The target was an ANTAR domain-containing protein.

Target sequence: MLAAAKGVMEANWEDVKPYAEQEFKNLSENLQLIIRLRAENKITEEQAKLYLDIHKSSVKIVLLTIEGLGILAVEQAINAALDVVKDTVNTAIGFVLI

Starting antibody Fv, with the heavy chain (HC) and light chain (LC) each numbered sequentially: VH: QVQLVESGGGVVRPGRSLRLSCAASGFTFSKYFMNWVRQAPGKGLEWVAYIQPIFDITYYRDSVKGRFTISRDDSKNTLYLQMNSLRTEDTAVYYCARDDPVRVSEHTIKTPMDVWGLGTTVTVSS VL: DIVMTQSPLSLSVTPGEPASISCRSSQSLVDDSGVNLLDWYLQKPGHSPQLLIYLASNRFSGVPDRFSGSGSGTEYTLKISRVEAEDVGVYYCMQHYIMRFTFGQGTKLEIK

Backbone model:
Amino acid sequence: MLAAAKGVMEANWEDVKPYAEQEFKNLSENLQLIIRLRAENKITEEQAKLYLDIHKSSVKIVLLTIEGLGILAVEQAINAALDVVKDTVNTAIGFVLI
Amino acid sequence: QVQLVESGGGVVRPGRSLRLSCAASGFTFSKYFMNWVRQAPGKGLEWVAYIQPIFDITYYRDSVKGRFTISRDDSKNTLYLQMNSLRTEDTAVYYCARDDPVRVSEHTIKTPMDVWGLGTTVTVSS
Amino acid sequence: DIVMTQSPLSLSVTPGEPASISCRSSQSLVDDSGVNLLDWYLQKPGHSPQLLIYLASNRFSGVPDRFSGSGSGTEYTLKISRVEAEDVGVYYCMQHYIMRFTFGQGTKLEIK
């Protein structure tokens, strides 16, 4: 996840690195939580989609506080990170989440 | 050709430990969900444990939780089952099995166990 | 946990005749998309299990068309239209609707 995001944000990487590392770690941990909650039937498919959107928005807000990043670059970085794990997450949860 | 080969079974006393291995070949092991399934002599199939790729999320049947640990080493294409505090009821043939993702619709993905190993025998007796 | 109950537990069939094995679950195995999360496995004598039918009704690659699966919700059926000598073994249903996956007790098919 982080390496794919780095490729998108390359020009500003040293300024964003500590924030990006933590935020993509948080996104990964939240994806794992969504998978576990769905496997235990504690959330619906719609709730899983909502939780992912909430966590993506949280990452976006934090990264946009860094000067020199535009919303398009941040969104592309988040999507690139999610693409790395897309097949595994969708398979684990049993539907297309990403 | 897709192949799974289990090893590490043996005869041990109760309370001892064994580590089972499952060597995978002929497919990209790091992308696949993996299971251990066991069969006691003369009995039916019993699912034991499950591990997801990338995040290594694990699930266990209640009777082995806390005693058994499923793990994977993607660099060696190998699945493991560490079995601690073995009991006589753990006596079984242990199979590893691969889940194969099947896209059922635009939105739905399911994973039957399509490839099974030959099994390795674990006997726990005094 | 979801309890899977097979019936019959043993079945003796004359070659060329049909066979039917049922599997009942303690709760529905149908997901939000209408998919039945039940698979059928065959274990031939001296061999490891093999997948026959996935998602209630889909034959796995290489499985003869005399095998068919049906059912929905809590009741599922495996049918063999004309039993052959090579069909001998133990048949298992398995649910993967929720963790932790569970098998039926097995149905032993024998030839008369």

All structures and binding effects described here were predicted by computation, and none was measured in a lab.

The first design changed HC isoleucine 54 to valine in CDR-H2 and LC phenylalanine 101 to tyrosine in CDR-L3. The isoleucine rested against target Thr88, while the phenylalanine had no consistent target contact. Predicted affinity was about the same, so the starting Fv remained the current lead. HC Val54 still reached Thr88 and LC Tyr101 found no partner, so these conservative swaps apparently altered little.

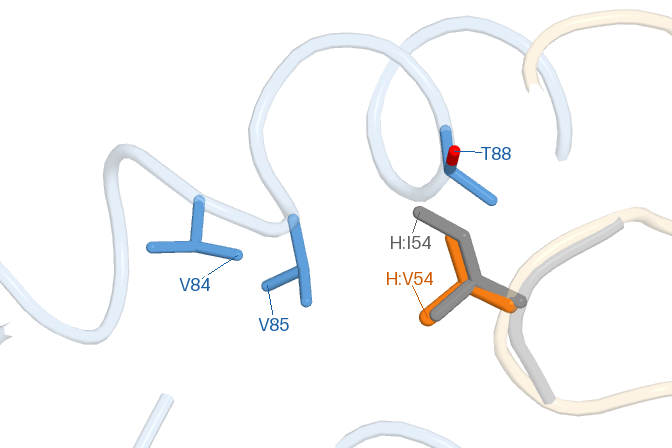
HC isoleucine 54 to valine, with the old side chain in gray, the new one in orange and target Val84, Val85 and Thr88 in blue. The close-ups each come from a single predicted structure, whose polar contacts are dashed; the text goes by what most predictions agree on, which may be fewer bonds.

Next came HC phenylalanine 55 to leucine, replacing a CDR-H2 ring that lay against Gln32, Ile35, Val85 and Val89 on the target's helices. Predicted affinity was lower. The complex could not be modelled reliably, so the new contacts were unknown, but leucine may have been too small to cover this mostly nonpolar patch.

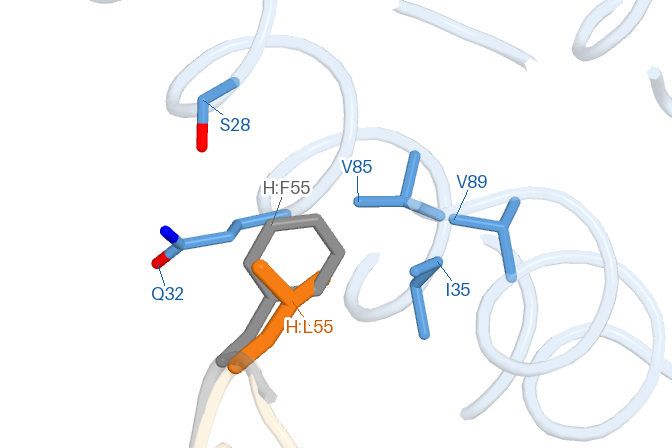
HC phenylalanine 55 to leucine, beside target Gln32, Ile35, Val85 and Val89.

HC phenylalanine 55 to leucine was then paired with HC histidine 107 to phenylalanine in CDR-H3, where the histidine shared a backbone hydrogen bond with target Val96. The pair had lower predicted affinity than the current lead. Again no dependable binding geometry emerged. The leucine alone could have explained the drop, leaving the effect of HC Phe107 unclear.

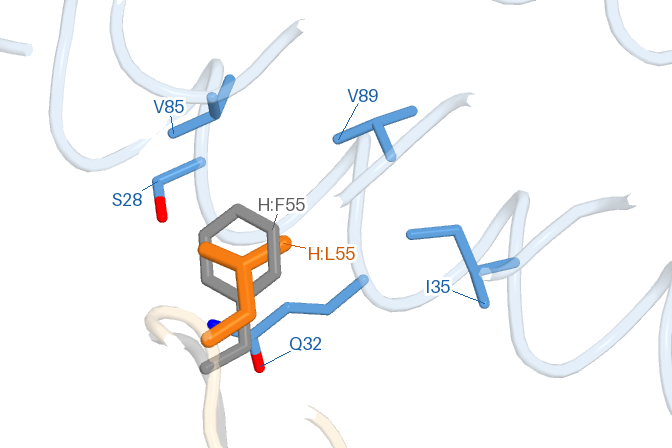
HC phenylalanine 55 to leucine, with target Ser28, Gln32, Ile35, Val85 and Val89.

Another design carried only LC phenylalanine 101 to tyrosine, at the CDR-L3 position that lacked a regular target partner. Predicted affinity hardly moved. The tyrosine did not engage the target either, so its added hydroxyl probably had nothing to offer the interface.

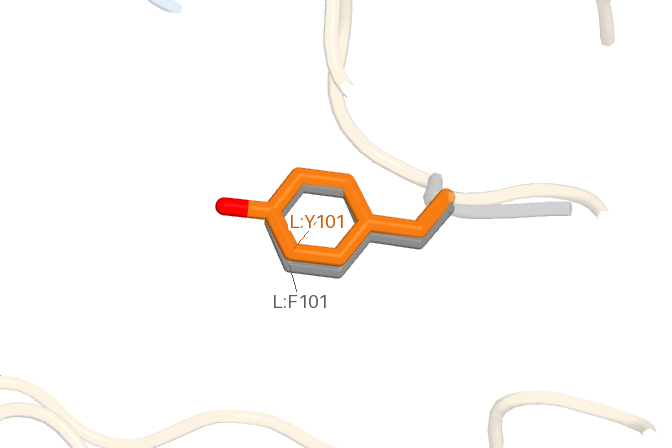
LC phenylalanine 101 to tyrosine, with no target residue near enough to draw.

In CDR-H3, HC proline 112 to isoleucine replaced another residue with no lasting target contact. Predicted affinity was much higher, and this design became the current lead. HC Ile112 made no consistent contact itself, but in CDR-L3, LC Ile98 now leaned on target Glu40 and LC Met99 formed a backbone hydrogen bond with target Ala39. Meanwhile, HC Phe55 lost target Val89 and HC Ile109 lost target Thr91. Proline restricts the backbone, so replacing it may have let CDR-H3 and the neighboring light-chain loop settle more favorably.

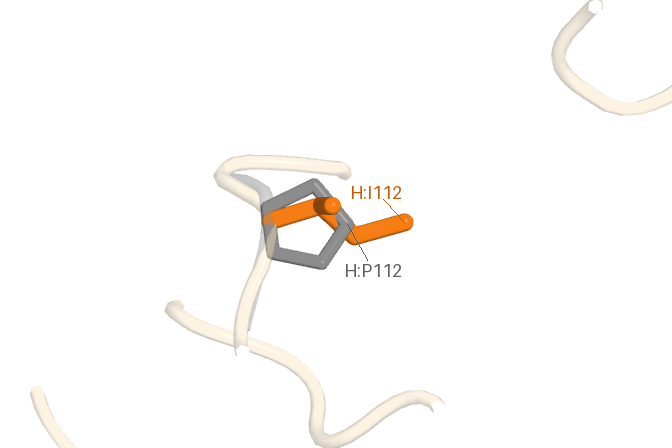
HC proline 112 to isoleucine, with no target residue close enough to show.

On that background, HC phenylalanine 55 to threonine was combined with LC methionine 99 to lysine. The ring had been touching target Gln32, Ile35 and Val85, and the methionine supplied the backbone bond to Ala39. This gave far lower predicted affinity. HC Thr55 only grazed target Thr88, HC Ile54 lost Val85 and Thr88, and HC Ile57 lost Ile35. LC Lys99 lay against target Ala39 without the former bond and hydrogen-bonded to the backbone of Ala92. Lost nonpolar packing was a plausible cause, though the two mutations could not be separated.

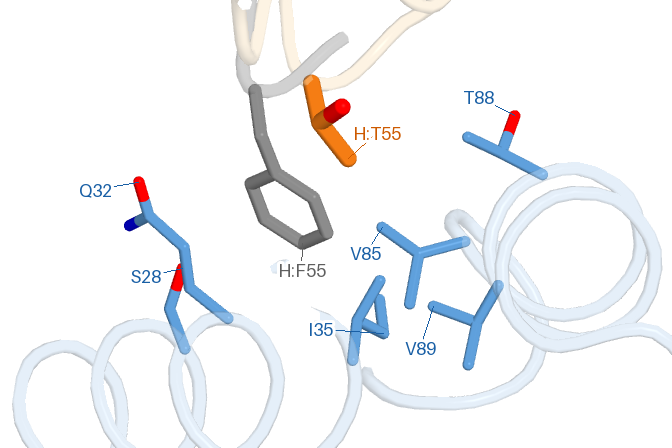
HC phenylalanine 55 to threonine, near target Gln32, Ile35, Val85 and Thr88.

HC isoleucine 54 to glycine removed a side chain that touched target Val85 and Thr88 in the current lead. Predicted affinity stayed roughly level, and the mutation was not kept. The glycine had no stable contact and HC Pro53 lost Thr88, but HC Phe55 regained target Val89. The isoleucine therefore seemed dispensable, perhaps because the neighboring ring compensated.

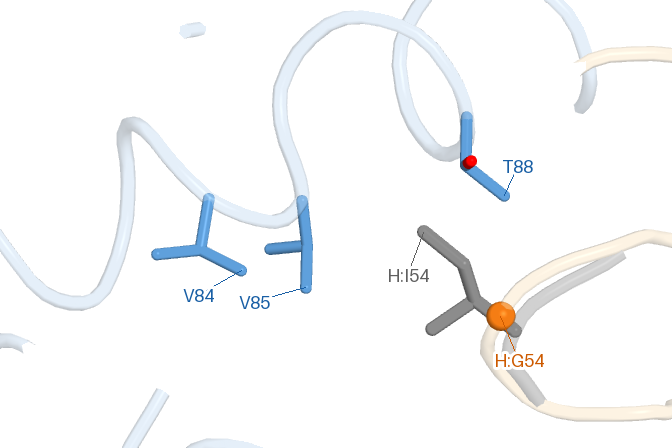
HC isoleucine 54 to glycine, beside target Val84, Val85 and Thr88.

The next mutation was HC threonine 108 to valine, at a CDR-H3 position that only brushed target Gly94 and Phe95. There was no real change in predicted affinity, and the current lead stood. The similarly shaped valine skimmed the same loop residues, while HC Ile54 lost target Val85. With so little contact, swapping a hydroxyl for a methyl probably mattered little.

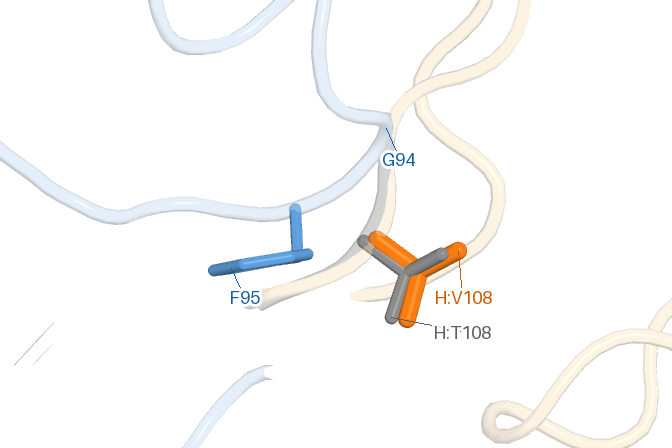
HC threonine 108 to valine, next to target Gly94 and Phe95.

HC proline 53 to alanine and HC isoleucine 54 to glycine were tried together. Both original residues touched target Thr88, and the isoleucine also reached Val85. Predicted affinity was similar, and neither mutation was retained. The smaller replacements barely reached Thr88, and HC Phe33 in CDR-H1 lost it too, while HC Phe55 picked up target Leu31. Close packing around Thr88 appeared to be optional.

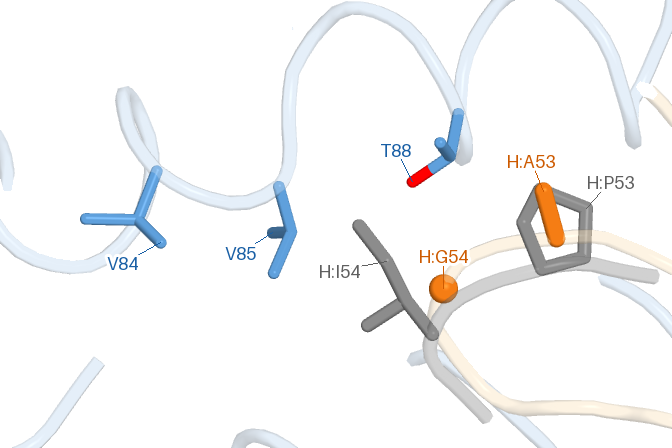
HC proline 53 to alanine and isoleucine 54 to glycine, with target Val84, Val85 and Thr88.

A different CDR-H2 pair changed HC isoleucine 54 to tryptophan and HC isoleucine 57 to glutamine. The first had contacted target Val85 and Thr88, the second Gln32 and Ile35. Predicted affinity came out much lower. HC Trp54 kept only Val85, HC Gln57 traded its packing for a hydrogen bond to the backbone of target Gln32, and LC Tyr97 stopped resting on target Asn41. The bulky tryptophan may have shifted the fit, or the polar glutamine may have left Ile35 poorly covered, but neither was tested alone.

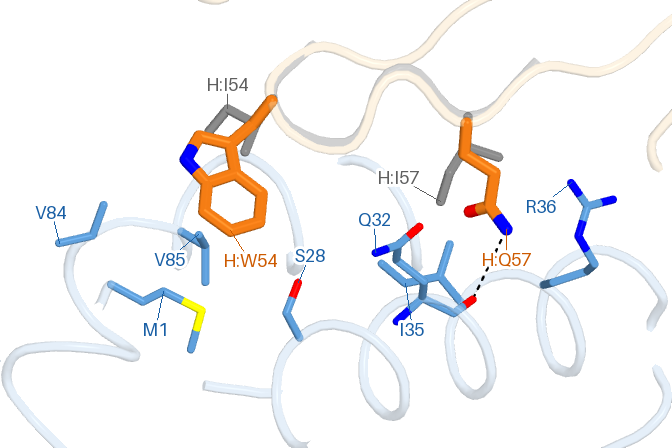
HC isoleucine 54 to tryptophan and isoleucine 57 to glutamine, among target Gln32, Ile35, Arg36, Val84 and Val85.

HC phenylalanine 55 to leucine was next combined with LC aspartate 32 to arginine in CDR-L1. The ring covered target Gln32, Ile35 and Val85. The aspartate formed a salt bridge with target Arg38 and a hydrogen bond to the backbone of Glu45, despite sitting near that residue's negative charge. The result was a far lower predicted affinity. HC Leu55 held only Gln32, and LC Arg32 paired with target Glu46 instead. HC Ile54 and LC Tyr97 also lost their packing. The leucine had already been unfavorable alone, and placing a positive charge near target Arg38 may have added to the cost.

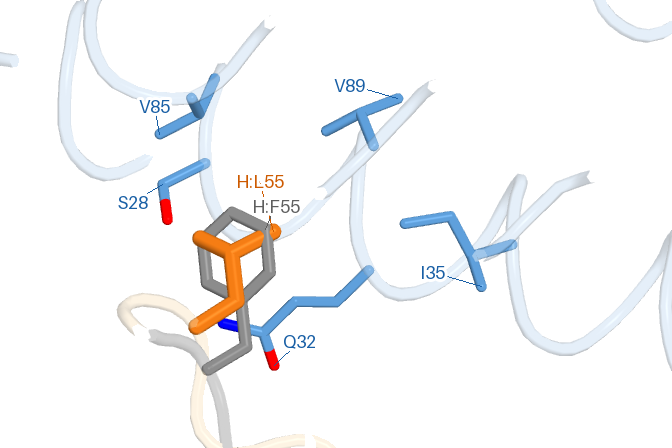
HC phenylalanine 55 to leucine, shown against target Gln32, Ile35, Val85 and Val89.

Another design changed HC phenylalanine 55 to methionine, over the same helical patch, and HC lysine 110 to histidine in CDR-H3. The lysine lay against target Gly94 and hydrogen-bonded to its backbone, close to the positive charge of target Arg38. Predicted affinity was sharply lower. HC Met55 made only glancing contacts, and HC His110 touched Gly94 without the bond. HC Ile54 lost its packing, although HC Tyr59 gained target Arg36 and HC Ile109 regained Thr91. A flexible methionine was probably a poor substitute for a flat ring, but the missing hydrogen bond could also have contributed.

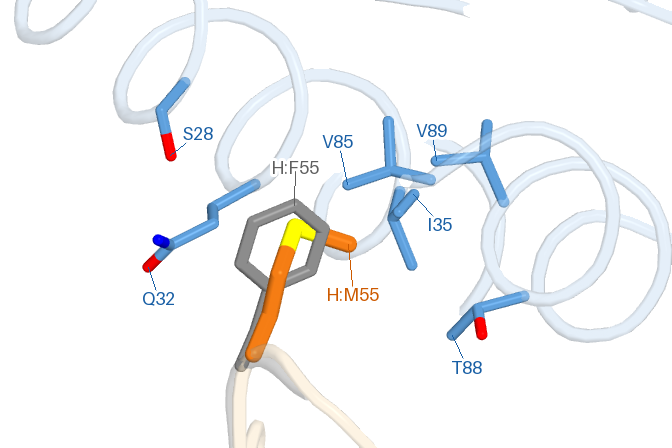
HC phenylalanine 55 to methionine, near target Gln32, Ile35, Val85, Thr88 and Val89.

HC aspartate 100 to glycine, in CDR-H3, was introduced with LC phenylalanine 101 to tyrosine. Neither original residue consistently touched the target. Predicted affinity was higher, and the design became the current lead, carrying both mutations alongside HC Ile112. The contacts did not explain the gain, since neither new residue engaged the target and HC Ile54 lost Val85. Because the tyrosine alone had been neutral on the starting Fv, the glycine was the likelier contributor, perhaps through loop flexibility or charge removal, though it was never isolated.

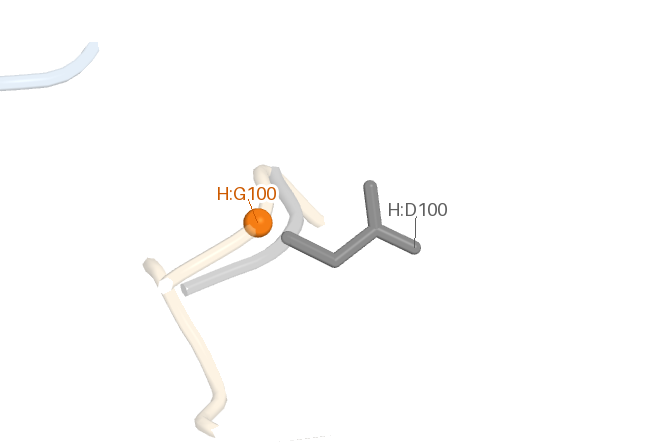
HC aspartate 100 to glycine, with no target residue within drawing range.

HC isoleucine 54 to serine followed, replacing a side chain that now rested only on target Thr88. This design had lower predicted affinity. HC Ser54 still touched Thr88 and even hydrogen-bonded to it. Since valine and glycine had been tolerated, lost bulk was an unlikely explanation. The hydroxyl may have cost more to remove from water than its bond repaid, or this lead may have been less tolerant than earlier ones.

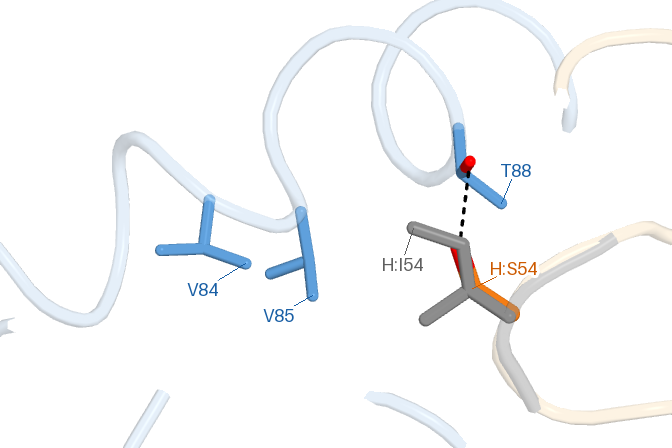
HC isoleucine 54 to serine, beside target Val84, Val85 and Thr88.

One position over, HC proline 53 to histidine replaced another residue lying against target Thr88. Predicted affinity was essentially unchanged, so the proline stayed. The histidine preserved the contact and added a hydrogen bond to Thr88, which may simply have replaced an equivalent bond to water.

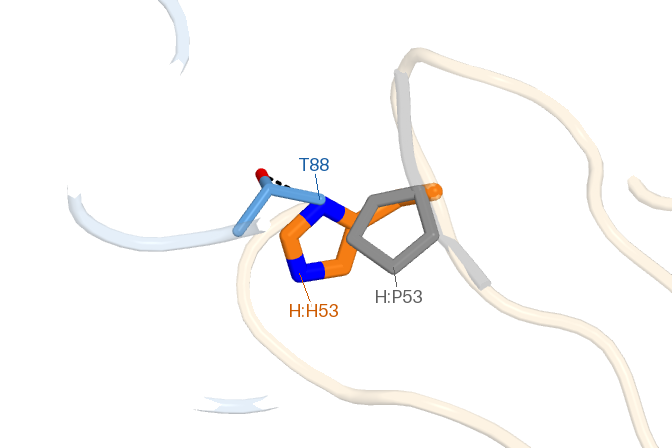
HC proline 53 to histidine, next to target Thr88.

HC threonine 108 to leucine revisited the residue that lightly touched target Gly94 and Phe95. It left predicted affinity about where it was and was not adopted. The longer leucine settled against Phe95, but LC Asp32 lost its packing with target Glu45, so the two changes may have offset each other.

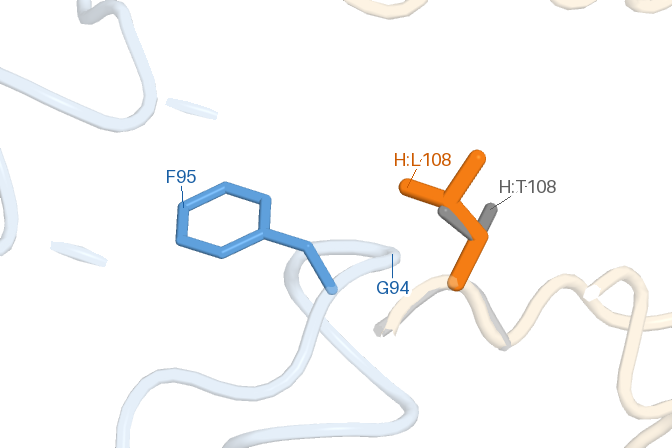
HC threonine 108 to leucine, with target Gly94 and Phe95.

The best design overall combined HC proline 112 to isoleucine, HC aspartate 100 to glycine and LC phenylalanine 101 to tyrosine. Its predicted affinity was much higher than that of the starting Fv, and its interface was modelled with moderate confidence.

Final sequence: VH: QVQLVESGGGVVRPGRSLRLSCAASGFTFSKYFMNWVRQAPGKGLEWVAYIQPIFDITYYRDSVKGRFTISRDDSKNTLYLQMNSLRTEDTAVYYCARDGPVRVSEHTIKTIMDVWGLGTTVTVSS VL: DIVMTQSPLSLSVTPGEPASISCRSSQSLVDDSGVNLLDWYLQKPGHSPQLLIYLASNRFSGVPDRFSGSGSGTEYTLKISRVEAEDVGVYYCMQHYIMRYTFGQGTKLEIK

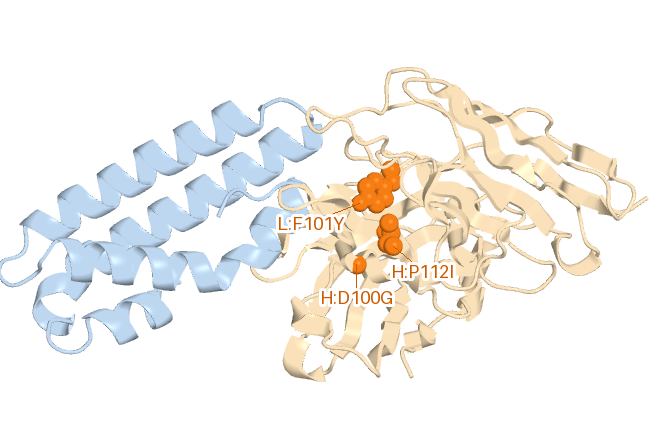
The final complex, with the target in pale blue, the binder in pale orange and side chains that differ from the start as orange spheres.

Against this target, the predictions favored an aromatic ring at HC 55 over target Gln32, Ile35, Val85 and Val89, with nonpolar HC Ile57 beside it. In the favored model, CDR-H3 held target Gly94 and Val96 through backbone bonds from HC His107 and Ile109 and a hydrogen bond from HC Lys110. Acidic LC Asp32 met target Arg38, while LC Tyr97, Ile98 and Met99 engaged target Asn41, Glu40 and Ala39.

The predicted gains came from loop positions outside direct contact, most clearly isoleucine in place of proline at HC 112. HC 53 and 108 tolerated changes without benefit, as did HC 54 with valine or glycine, and extra hydrogen bonds to target Thr88 brought no gain. The predictions argued against replacing HC Phe55 with a smaller nonaromatic residue or putting serine at HC 54. On the weaker evidence of paired mutations, they also discouraged tryptophan at HC 54, glutamine at HC 57, histidine at HC 110 and a positive charge at LC 32 or 99.